# Mutating an antibody Fv against a putative Fis-like DNA-binding protein

An aspartate ends the target chain, placing negative charge beside a patch of hydrophobic side chains and lysines. The target was a putative Fis-like DNA-binding protein from unclassified Gammaproteobacteria, and the binder was an antibody Fv. All structures and binding effects described here were computed, not measured.

Target sequence: MNPSNTATNNVHNLTLVKNKPSQAEQLLSQNKPLRTCADEALQEYFSNLNGTKPSGIYNMVLQEIEIPLLKQILKYTGGNQSRAAILLGINRGTLRKKLKTYGMLD

Starting design: VH: QVQLQESGPGLVKPSQTLSLTCSFSGFSLSKTAFGVGWIRQPSGKGLEWLAHIMLNGRQRYNPSLKSRLTISKDTSKNQVSLKITSVTAADTAVYFCARVKLALESFDSWGQGTLVTVSS VL: DIQMTQSTSSLSASVGDRVTITCRASQSINGDLNWYQQKPGKAVKLLIYWGNMLKSGVPSRFSGSGSGTDYTLTISSLQQEDFATYFCQQEKTRHWTFGQGTKLEIK

Structure prediction before any mutation:
Amino acid sequence: MNPSNTATNNVHNLTLVKNKPSQAEQLLSQNKPLRTCADEALQEYFSNLNGTKPSGIYNMVLQEIEIPLLKQILKYTGGNQSRAAILLGINRGTLRKKLKTYGMLD
Amino acid sequence: QVQLQESGPGLVKPSQTLSLTCSFSGFSLSKTAFGVGWIRQPSGKGLEWLAHIMLNGRQRYNPSLKSRLTISKDTSKNQVSLKITSVTAADTAVYFCARVKLALESFDSWGQGTLVTVSS
Amino acid sequence: DIQMTQSTSSLSASVGDRVTITCRASQSINGDLNWYQQKPGKAVKLLIYWGNMLKSGVPSRFSGSGSGTDYTLTISSLQQEDFATYFCQQEKTRHWTFGQGTKLEIK
Repeated sequence: MNPSNTATNNVHNLTLVKNKPSQAEQLLSQNKPLRTCADEALQEYFSNLNGTKPSGIYNMVLQEIEIPLLKQILKYTGGNQSRAAILLGINRGTLRKKLKTYGMLD
Repeated sequence: QVQLQESGPGLVKPSQTLSLTCSFSGFSLSKTAFGVGWIRQPSGKGLEWLAHIMLNGRQRYNPSLKSRLTISKDTSKNQVSLKITSVTAADTAVYFCARVKLALESFDSWGQGTLVTVSS
Repeated sequence: DIQMTQSTSSLSASVGDRVTITCRASQSINGDLNWYQQKPGKAVKLLIYWGNMLKSGVPSRFSGSGSGTDYTLTISSLQQEDFATYFCQQEKTRHWTFGQGTKLEIK
């Protein structure tokens, strides 16, 4: 895997939205960059606090991104953790710890 | 060993509030990977997800029922409760609680269910 | 909302048969689908997650397949203990929905 990222414009094609948009939004929308999806979700989150004091935001956001990343890489590798670790660029022990933390070890 | 058990009133009159309690054991409340949710099944019909609460306090509700539902947890008692307001005969069902695995977005261990009948 | 349709409500089969149960989503769910088994008097069991991943402890005669809107649960050689009702559930959206179930009965 080449980490330089200069050849990969495909990041703009990632779709992270779990909620169904309106039919009009579906017809007009294109895949958004991951950064844009996250920014929009966080804008909505902060807008809806209504005076509630947030806490634990770092881990909340990290979990929301890591879980779908790990799900998709495991689906791509057919459950092969060694291949998944290589593709993620992390060691297998680190991957296994994250999978355990998120309840993804079956 | 993961176990979940539902308790509820059996019979509720229309317009009243239905209160259900899920008592569970065998999994850690400190893990963010798990939650407890509620599913119901009217007689001879399919399953309907109602709500779940994660052990970190995050909640999700079926949007069709959200205005009538409240889910809460009592960590010290290993219990999760569901309230359904303004019940009608359409709320008659077997009610299940189940463990939610966040990453699977699925119910990986279920209780046996408890029948609730809404009748005058 | 995504509706899940199991077009066959009841299916008769014999021990040893290969059985398929189908589930259709009203829009693409990209393999975000679970399969459950329900027997009278028993707790509901998760069989398959992520469309085709077999849950630990589930016999290998069970498999899941499909893509887009169309999914199947296959039992390669039916056993006596497999007579039950089977439900699919989509997890593509935060509004989780189930199919209405397919009852598998002894012929």

Numbering is sequential along each chain and follows no antibody scheme.

Initially, light Trp50 in CDR-L2 lay against target Lys71, Leu74, Lys75 and Met104. Light Asp32 formed salt bridges with both lysines, and light Glu91 with Lys71, while light Lys55 and Ser56 held the target's terminal Asp106. In CDR-H3, heavy Lys101, Leu102 and Ala103 met target Gly103, Ile67 and Met104, respectively.

## Step 1: heavy Q59A

Heavy Gln59 in CDR-H2 had no persistent target contact. Shortening it to alanine left the ranking about level, and the mutation was not kept. Ala59 found no partner either, suggesting that this side chain mattered little.

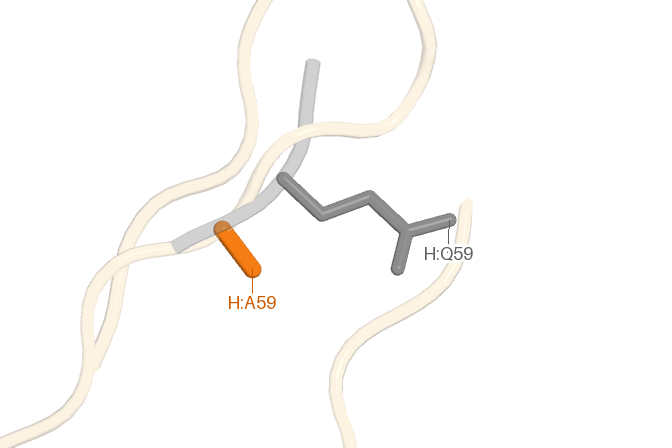
Heavy Q59A, with the old side chain gray and the new one orange; target residues, otherwise blue, are too distant to appear. These views use one predicted model apiece and draw its polar contacts as dashes; the description keeps to bonds found in a majority of the models.

## Step 2: light R94Q

Glutamine replaced light Arg94, a CDR-L3 residue without a stable target partner. Predicted affinity was essentially unchanged, so the starting design stayed. The pose shifted, but Gln94 was equally unengaged.

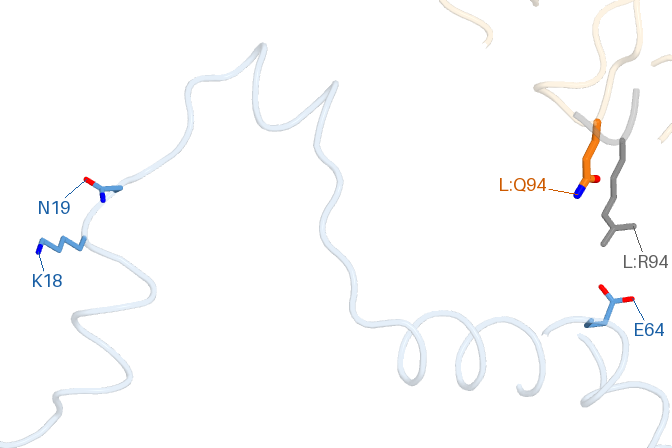
Light R94Q with target Lys18, Asn19 and Glu64.

## Step 3: light G31S/L54F

Light Gly31 in CDR-L1 grazed target Lys75, and light Leu54 in CDR-L2 grazed target Asp106. The double mutant ranked about the same and was set aside. Both larger side chains remained peripheral, and a new salt bridge from heavy Lys101 to target Asp106 brought no evident net benefit.

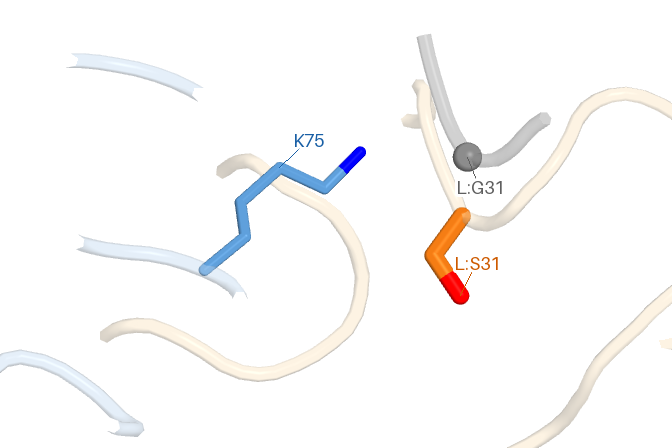
Light G31S with target Lys75.

## Step 4: heavy R58T, light G31Y/Y49N

Heavy Arg58 in CDR-H2, light Gly31 and the light framework residue Tyr49 made marginal contact with target Glu64, Lys75 and Asp106, respectively. Their replacement ranked worse. No reliable pose emerged, so contacts could not explain the decline.

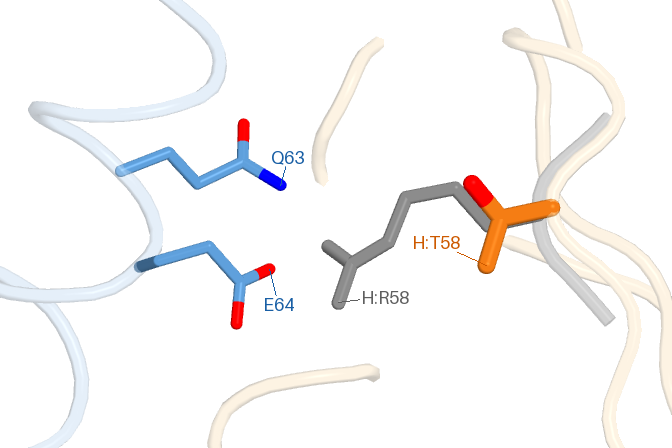
Heavy R58T with target Gln63 and Glu64.

## Step 5: heavy L102V, light S56Y

Heavy Leu102 rested on target Ile67, while light Ser56 lay against target Asp106 and shared a backbone hydrogen bond with it. With valine and tyrosine in their places, predicted affinity held steady, and neither was retained. Val102 lost Ile67, and Tyr56 kept only the packing. Asp106 exchanged its salt bridge with light Lys55 for one with heavy Lys101, perhaps cushioning the losses.

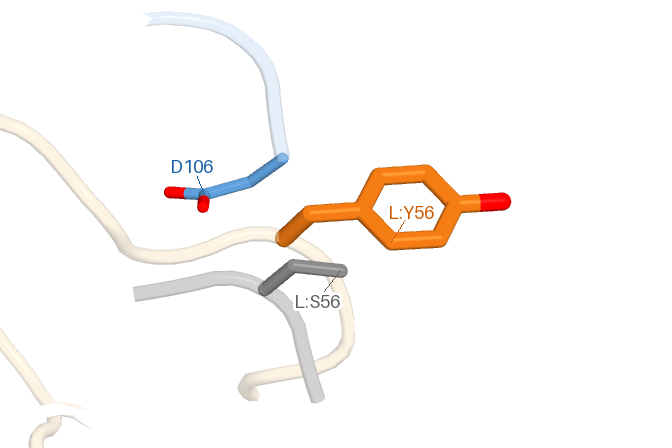
Light S56Y with target Asp106.

## Step 6: heavy L104M

Methionine replaced heavy Leu104 in CDR-H3, which had no lasting target contact. The modelled interface improved, making this the best design so far. Heavy Met104 now packed against the target's own Met104. As the pose shifted, light Met53 met target Gly78 and heavy Leu102 left target Ile67. The longer, unbranched side chain probably reached a hydrophobic surface that leucine could not.

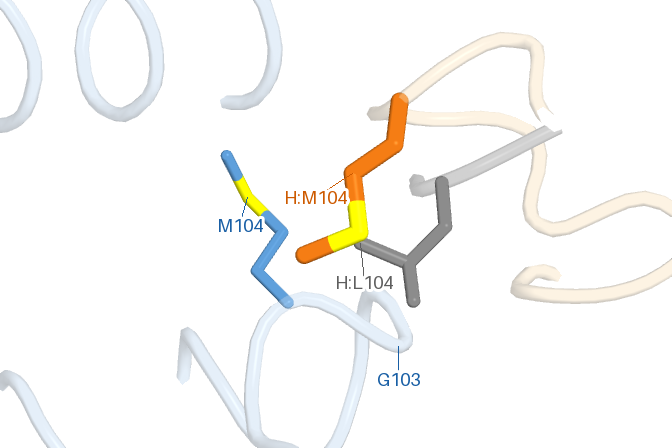
Heavy L104M with target Gly103 and Met104.

## Step 7: heavy R58N/Q59A, light K92R

Heavy Arg58 only brushed target Glu64, and neither heavy Gln59 nor light Lys92 in CDR-L3 had a regular partner. Together these mutations were expected to enhance affinity, and all were carried forward.

Heavy Asn58 and Ala59 stayed unengaged, and light Arg92 just reached target His12. Elsewhere, heavy Leu102 and Ala103 settled onto target Ile67, and Ala103 formed a main-chain hydrogen bond with target Tyr102, although contacts with target Gln63, Lys75 and Gly78 were lost. The benefit may have come from reseating CDR-H3, but no single mutation could be credited.

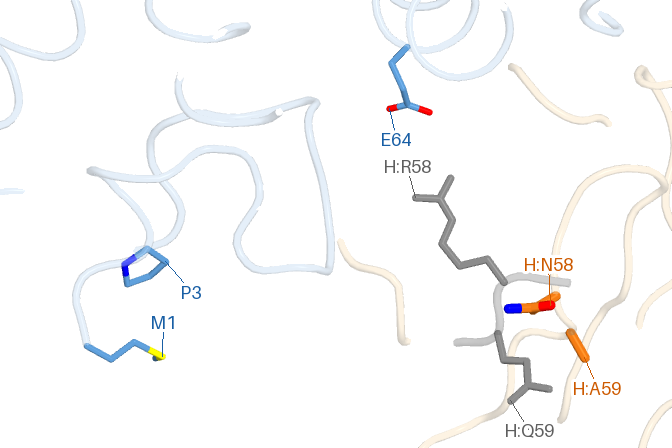
Heavy R58N/Q59A with target Met1, Pro3 and Glu64.

## Step 8: heavy A33Y

Heavy Ala33 in CDR-H1 by now shared a main-chain hydrogen bond with target Thr101. Predicted affinity decreased when it became tyrosine. The new residue lay against target Thr101, Tyr102 and Gly103, but that bond disappeared, and heavy Ala103 lost its hold on target Ile67 and Tyr102. The bulky ring probably displaced the neighbouring CDR-H3 contacts.

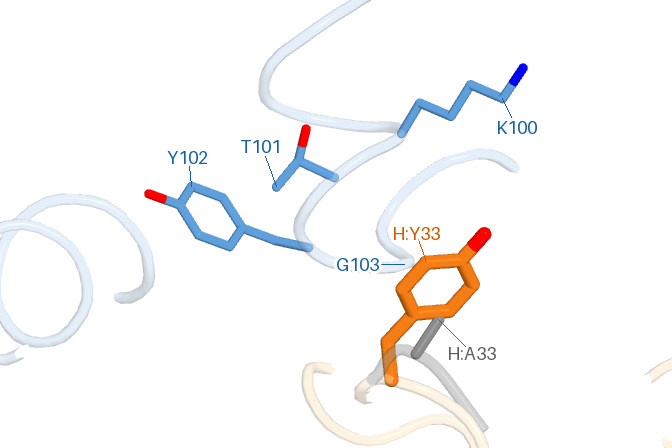
Heavy A33Y, with the old binder overlaid on the new pose, beside target Lys100, Thr101, Tyr102 and Gly103.

## Step 9: heavy T32Q/M104Y, light E91D

Before mutation, heavy Thr32 skimmed target Gln63 and Thr101, heavy Met104 contacted target Met104, and light Glu91 lightly touched target Lys71. The variant was far inferior by the score.

Heavy Gln32 hydrogen-bonded to Gln63 and heavy Tyr104 still met the target methionine, but light Asp91 had no steady partner. Heavy Ala103 again lost target Ile67 and Tyr102. A rigid ring in CDR-H3 or a shorter acid could have contributed, though neither was tested alone.

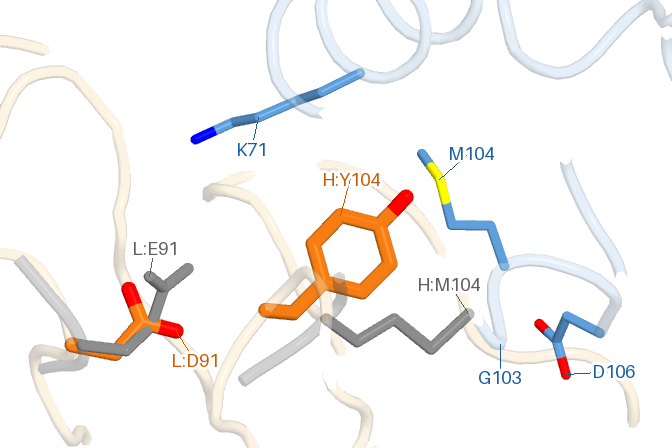
Heavy M104Y and light E91D with target Lys71, Gly103, Met104 and Asp106.

## Step 10: heavy A33T, light R94Y

This step changed heavy Ala33, bonded through its backbone to target Thr101, and the unengaged light Arg94. The modelled interface deteriorated. Thr33 hydrogen-bonded to the Thr101 backbone and touched target Gly103, while Tyr94 remained free. Light Glu91 regained its salt bridge with target Lys71, but CDR-H3 lost its packing against target Ile67 and its bond to target Tyr102. As with tyrosine, added bulk at heavy position 33 may have unseated that loop.

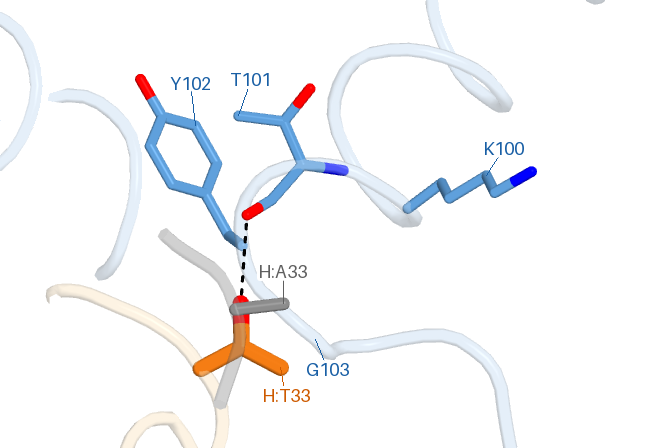
Heavy A33T with target Lys100, Thr101, Tyr102 and Gly103.

## Step 11: heavy A33T/K101Y, light S56N

Heavy Ala33 bonded to target Thr101, and light Ser56 to target Asp106. Heavy Lys101 lay against target Gly103 and hydrogen-bonded to the backbone of target Leu105. Mutating all three caused a large decrease in predicted affinity. The complex could not be placed with confidence, so a loosened grip on the target's tail was only a possible explanation.

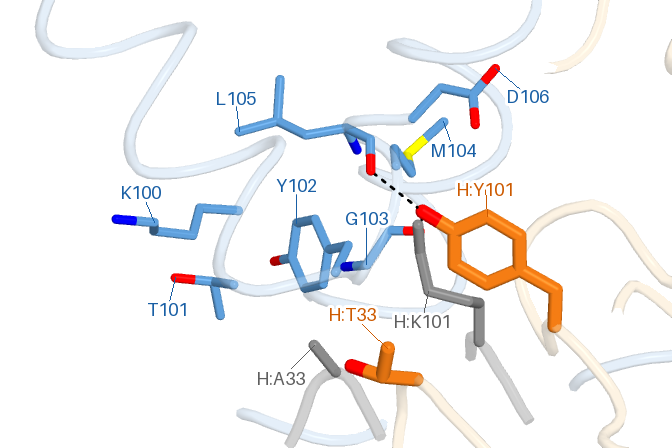
Heavy A33T/K101Y with the target stretch from Lys100 to Asp106.

## Step 12: heavy E105F, light R92H

Heavy Glu105 in CDR-H3 had no consistent partner, and light Arg92 made only glancing contact with target His12. The pair of mutations ranked worse than the best design so far. Neither new residue engaged the target. Heavy Lys101 gained a bond to the target Gly103 backbone, but heavy Leu102 and Met104 lost their packing, and heavy Ala103 its bond to target Tyr102. The harm therefore seemed indirect.

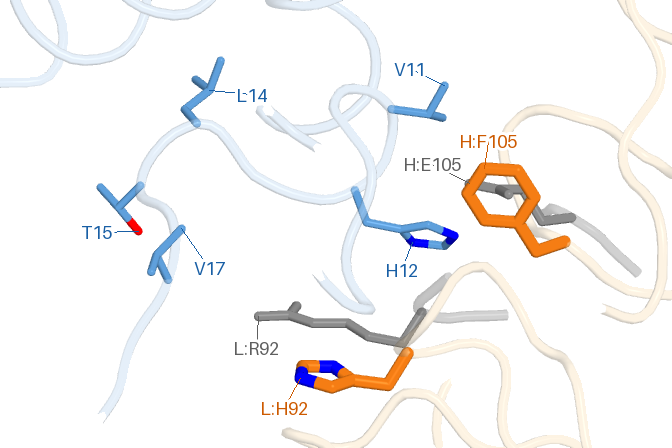
Light R92H and heavy E105F with target Val11, His12, Leu14, Thr15 and Val17.

## Step 13: light S56P

Proline replaced light Ser56, which held target Asp106 through packing and a backbone hydrogen bond. This was expected to reduce affinity. Pro56 preserved the packing but not the bond, and heavy Ala103 slipped off target Ile67. Proline has no backbone amide hydrogen to donate, yet tyrosine had also lost this bond in step 5 without a net penalty. The ring's constraint on the backbone may therefore have mattered too.

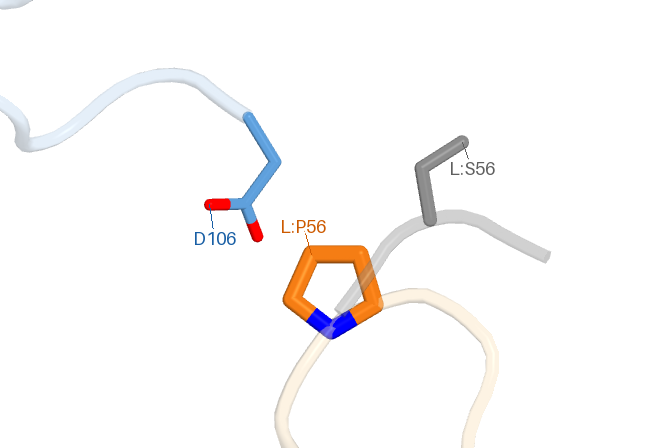
Light S56P with target Asp106.

## Step 14: heavy S106I, light N30R

Neither heavy Ser106 in CDR-H3 nor light Asn30 in CDR-L1 had a steady target contact at this stage. With isoleucine and arginine there, predicted affinity increased, and the variant became the best design so far.

Ile106 stayed unengaged, and Arg30 merely brushed target Lys75. In the shifted pose, heavy Thr32 bonded to the backbone of target Thr101, while heavy Lys101 and Leu102 lost packing and heavy Ala103 lost its bond to target Tyr102. These contacts did not clearly explain the gain.

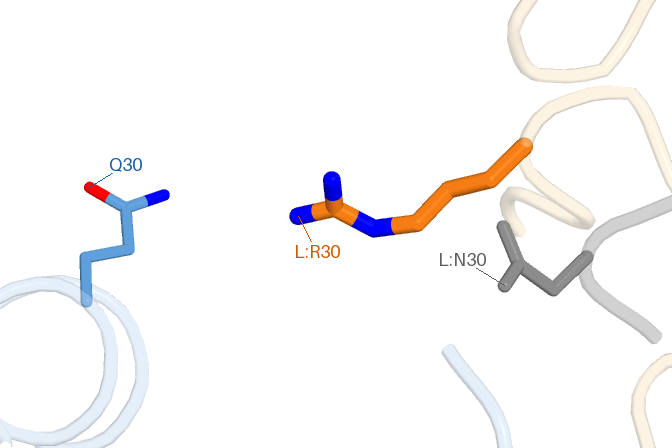
Light N30R with target Gln30.

## Step 15: heavy A103S, light W50L/S56R

Heavy Ala103 sat against target Ile67 and Met104, light Trp50 spanned target Lys71, Leu74, Lys75 and Met104, and light Ser56 held target Asp106. On their replacement, the modelled interface deteriorated sharply.

Heavy Ser103 and light Arg56 preserved the old contacts, and Ser103 added a bond to the target Tyr102 backbone. Light Leu50 reached only the lysines, whose salt bridges rearranged. Losing the broad indole over Leu74 and Met104 was a plausible cause, although it was not isolated.

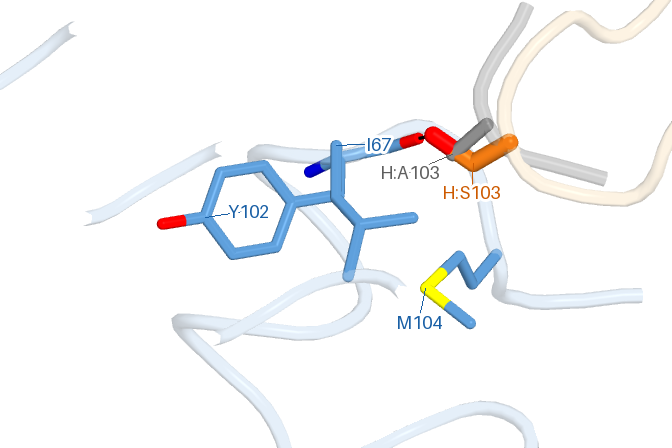
Heavy A103S with target Ile67, Tyr102 and Met104.

## Step 16: heavy A103V, light S28L/R94Y

Heavy Ala103, in contact with target Ile67 and Met104, was mutated alongside light Ser28 in CDR-L1 and light Arg94, both without stable partners. The result ranked far worse. Val103 kept the same neighbours in a shifted pose, Leu28 found none, and Tyr94 touched target Met1. Branched valine may have crowded a space suited to alanine, but the contacts alone did not account for so large a drop.

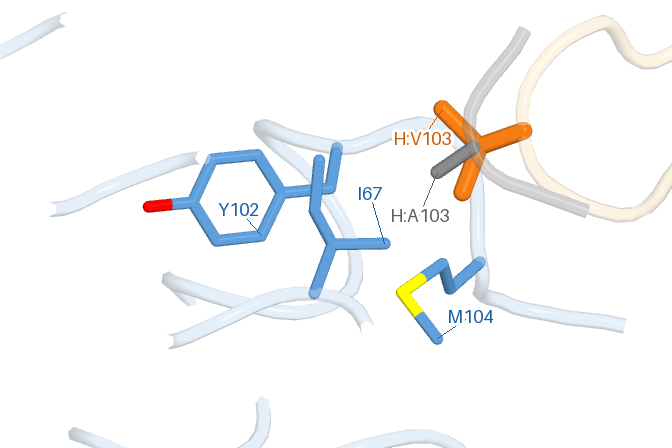
Heavy A103V with target Ile67, Tyr102 and Met104.

## The resulting design and what the target wants

The best design overall came from step 14 and carried heavy R58N/Q59A/L104M/S106I and light N30R/K92R. It ranked far better than the start, and its interface was predicted with confidence.

Final design: VH: QVQLQESGPGLVKPSQTLSLTCSFSGFSLSKTAFGVGWIRQPSGKGLEWLAHIMLNGNARYNPSLKSRLTISKDTSKNQVSLKITSVTAADTAVYFCARVKLAMEIFDSWGQGTLVTVSS VL: DIQMTQSTSSLSASVGDRVTITCRASQSIRGDLNWYQQKPGKAVKLLIYWGNMLKSGVPSRFSGSGSGTDYTLTISSLQQEDFATYFCQQERTRHWTFGQGTKLEIK

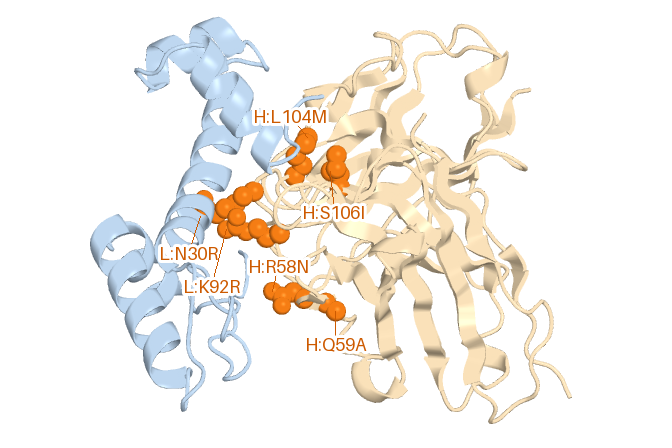
The final complex, with the target pale blue, the binder pale orange and side chains that differ from the start as orange spheres.

The predictions favor a hydrophobic cluster around target Met104. It comprises a flexible methionine at heavy 104, a small alanine at heavy 103 that also meets target Ile67, and a broad tryptophan at light 50 that extends over target Lys71, Leu74 and Lys75. Of these, only the methionine was supported by a single mutation.

Around that cluster, the models favor complementary polar groups. Acidic light Asp32 and Glu91 pair with target Lys71, while light Tyr49, Lys55 and Ser56 offer hydrogen bonds and positive charge to target Asp106. Heavy Thr32 and Lys101 bond to the target backbone at Thr101 and Leu105, and heavy Phe34 covers target Gly103.

The predictions argue against enlarging heavy Ala33 or placing proline at light 56. Less certainly, because other mutations came with them, they disfavor shrinking light Trp50 or Glu91, enlarging heavy Ala103, and putting aromatic rings at heavy 101, 104 or 105. Above all, they favor side chains that suit the whole pose, since a new local contact often came with losses elsewhere.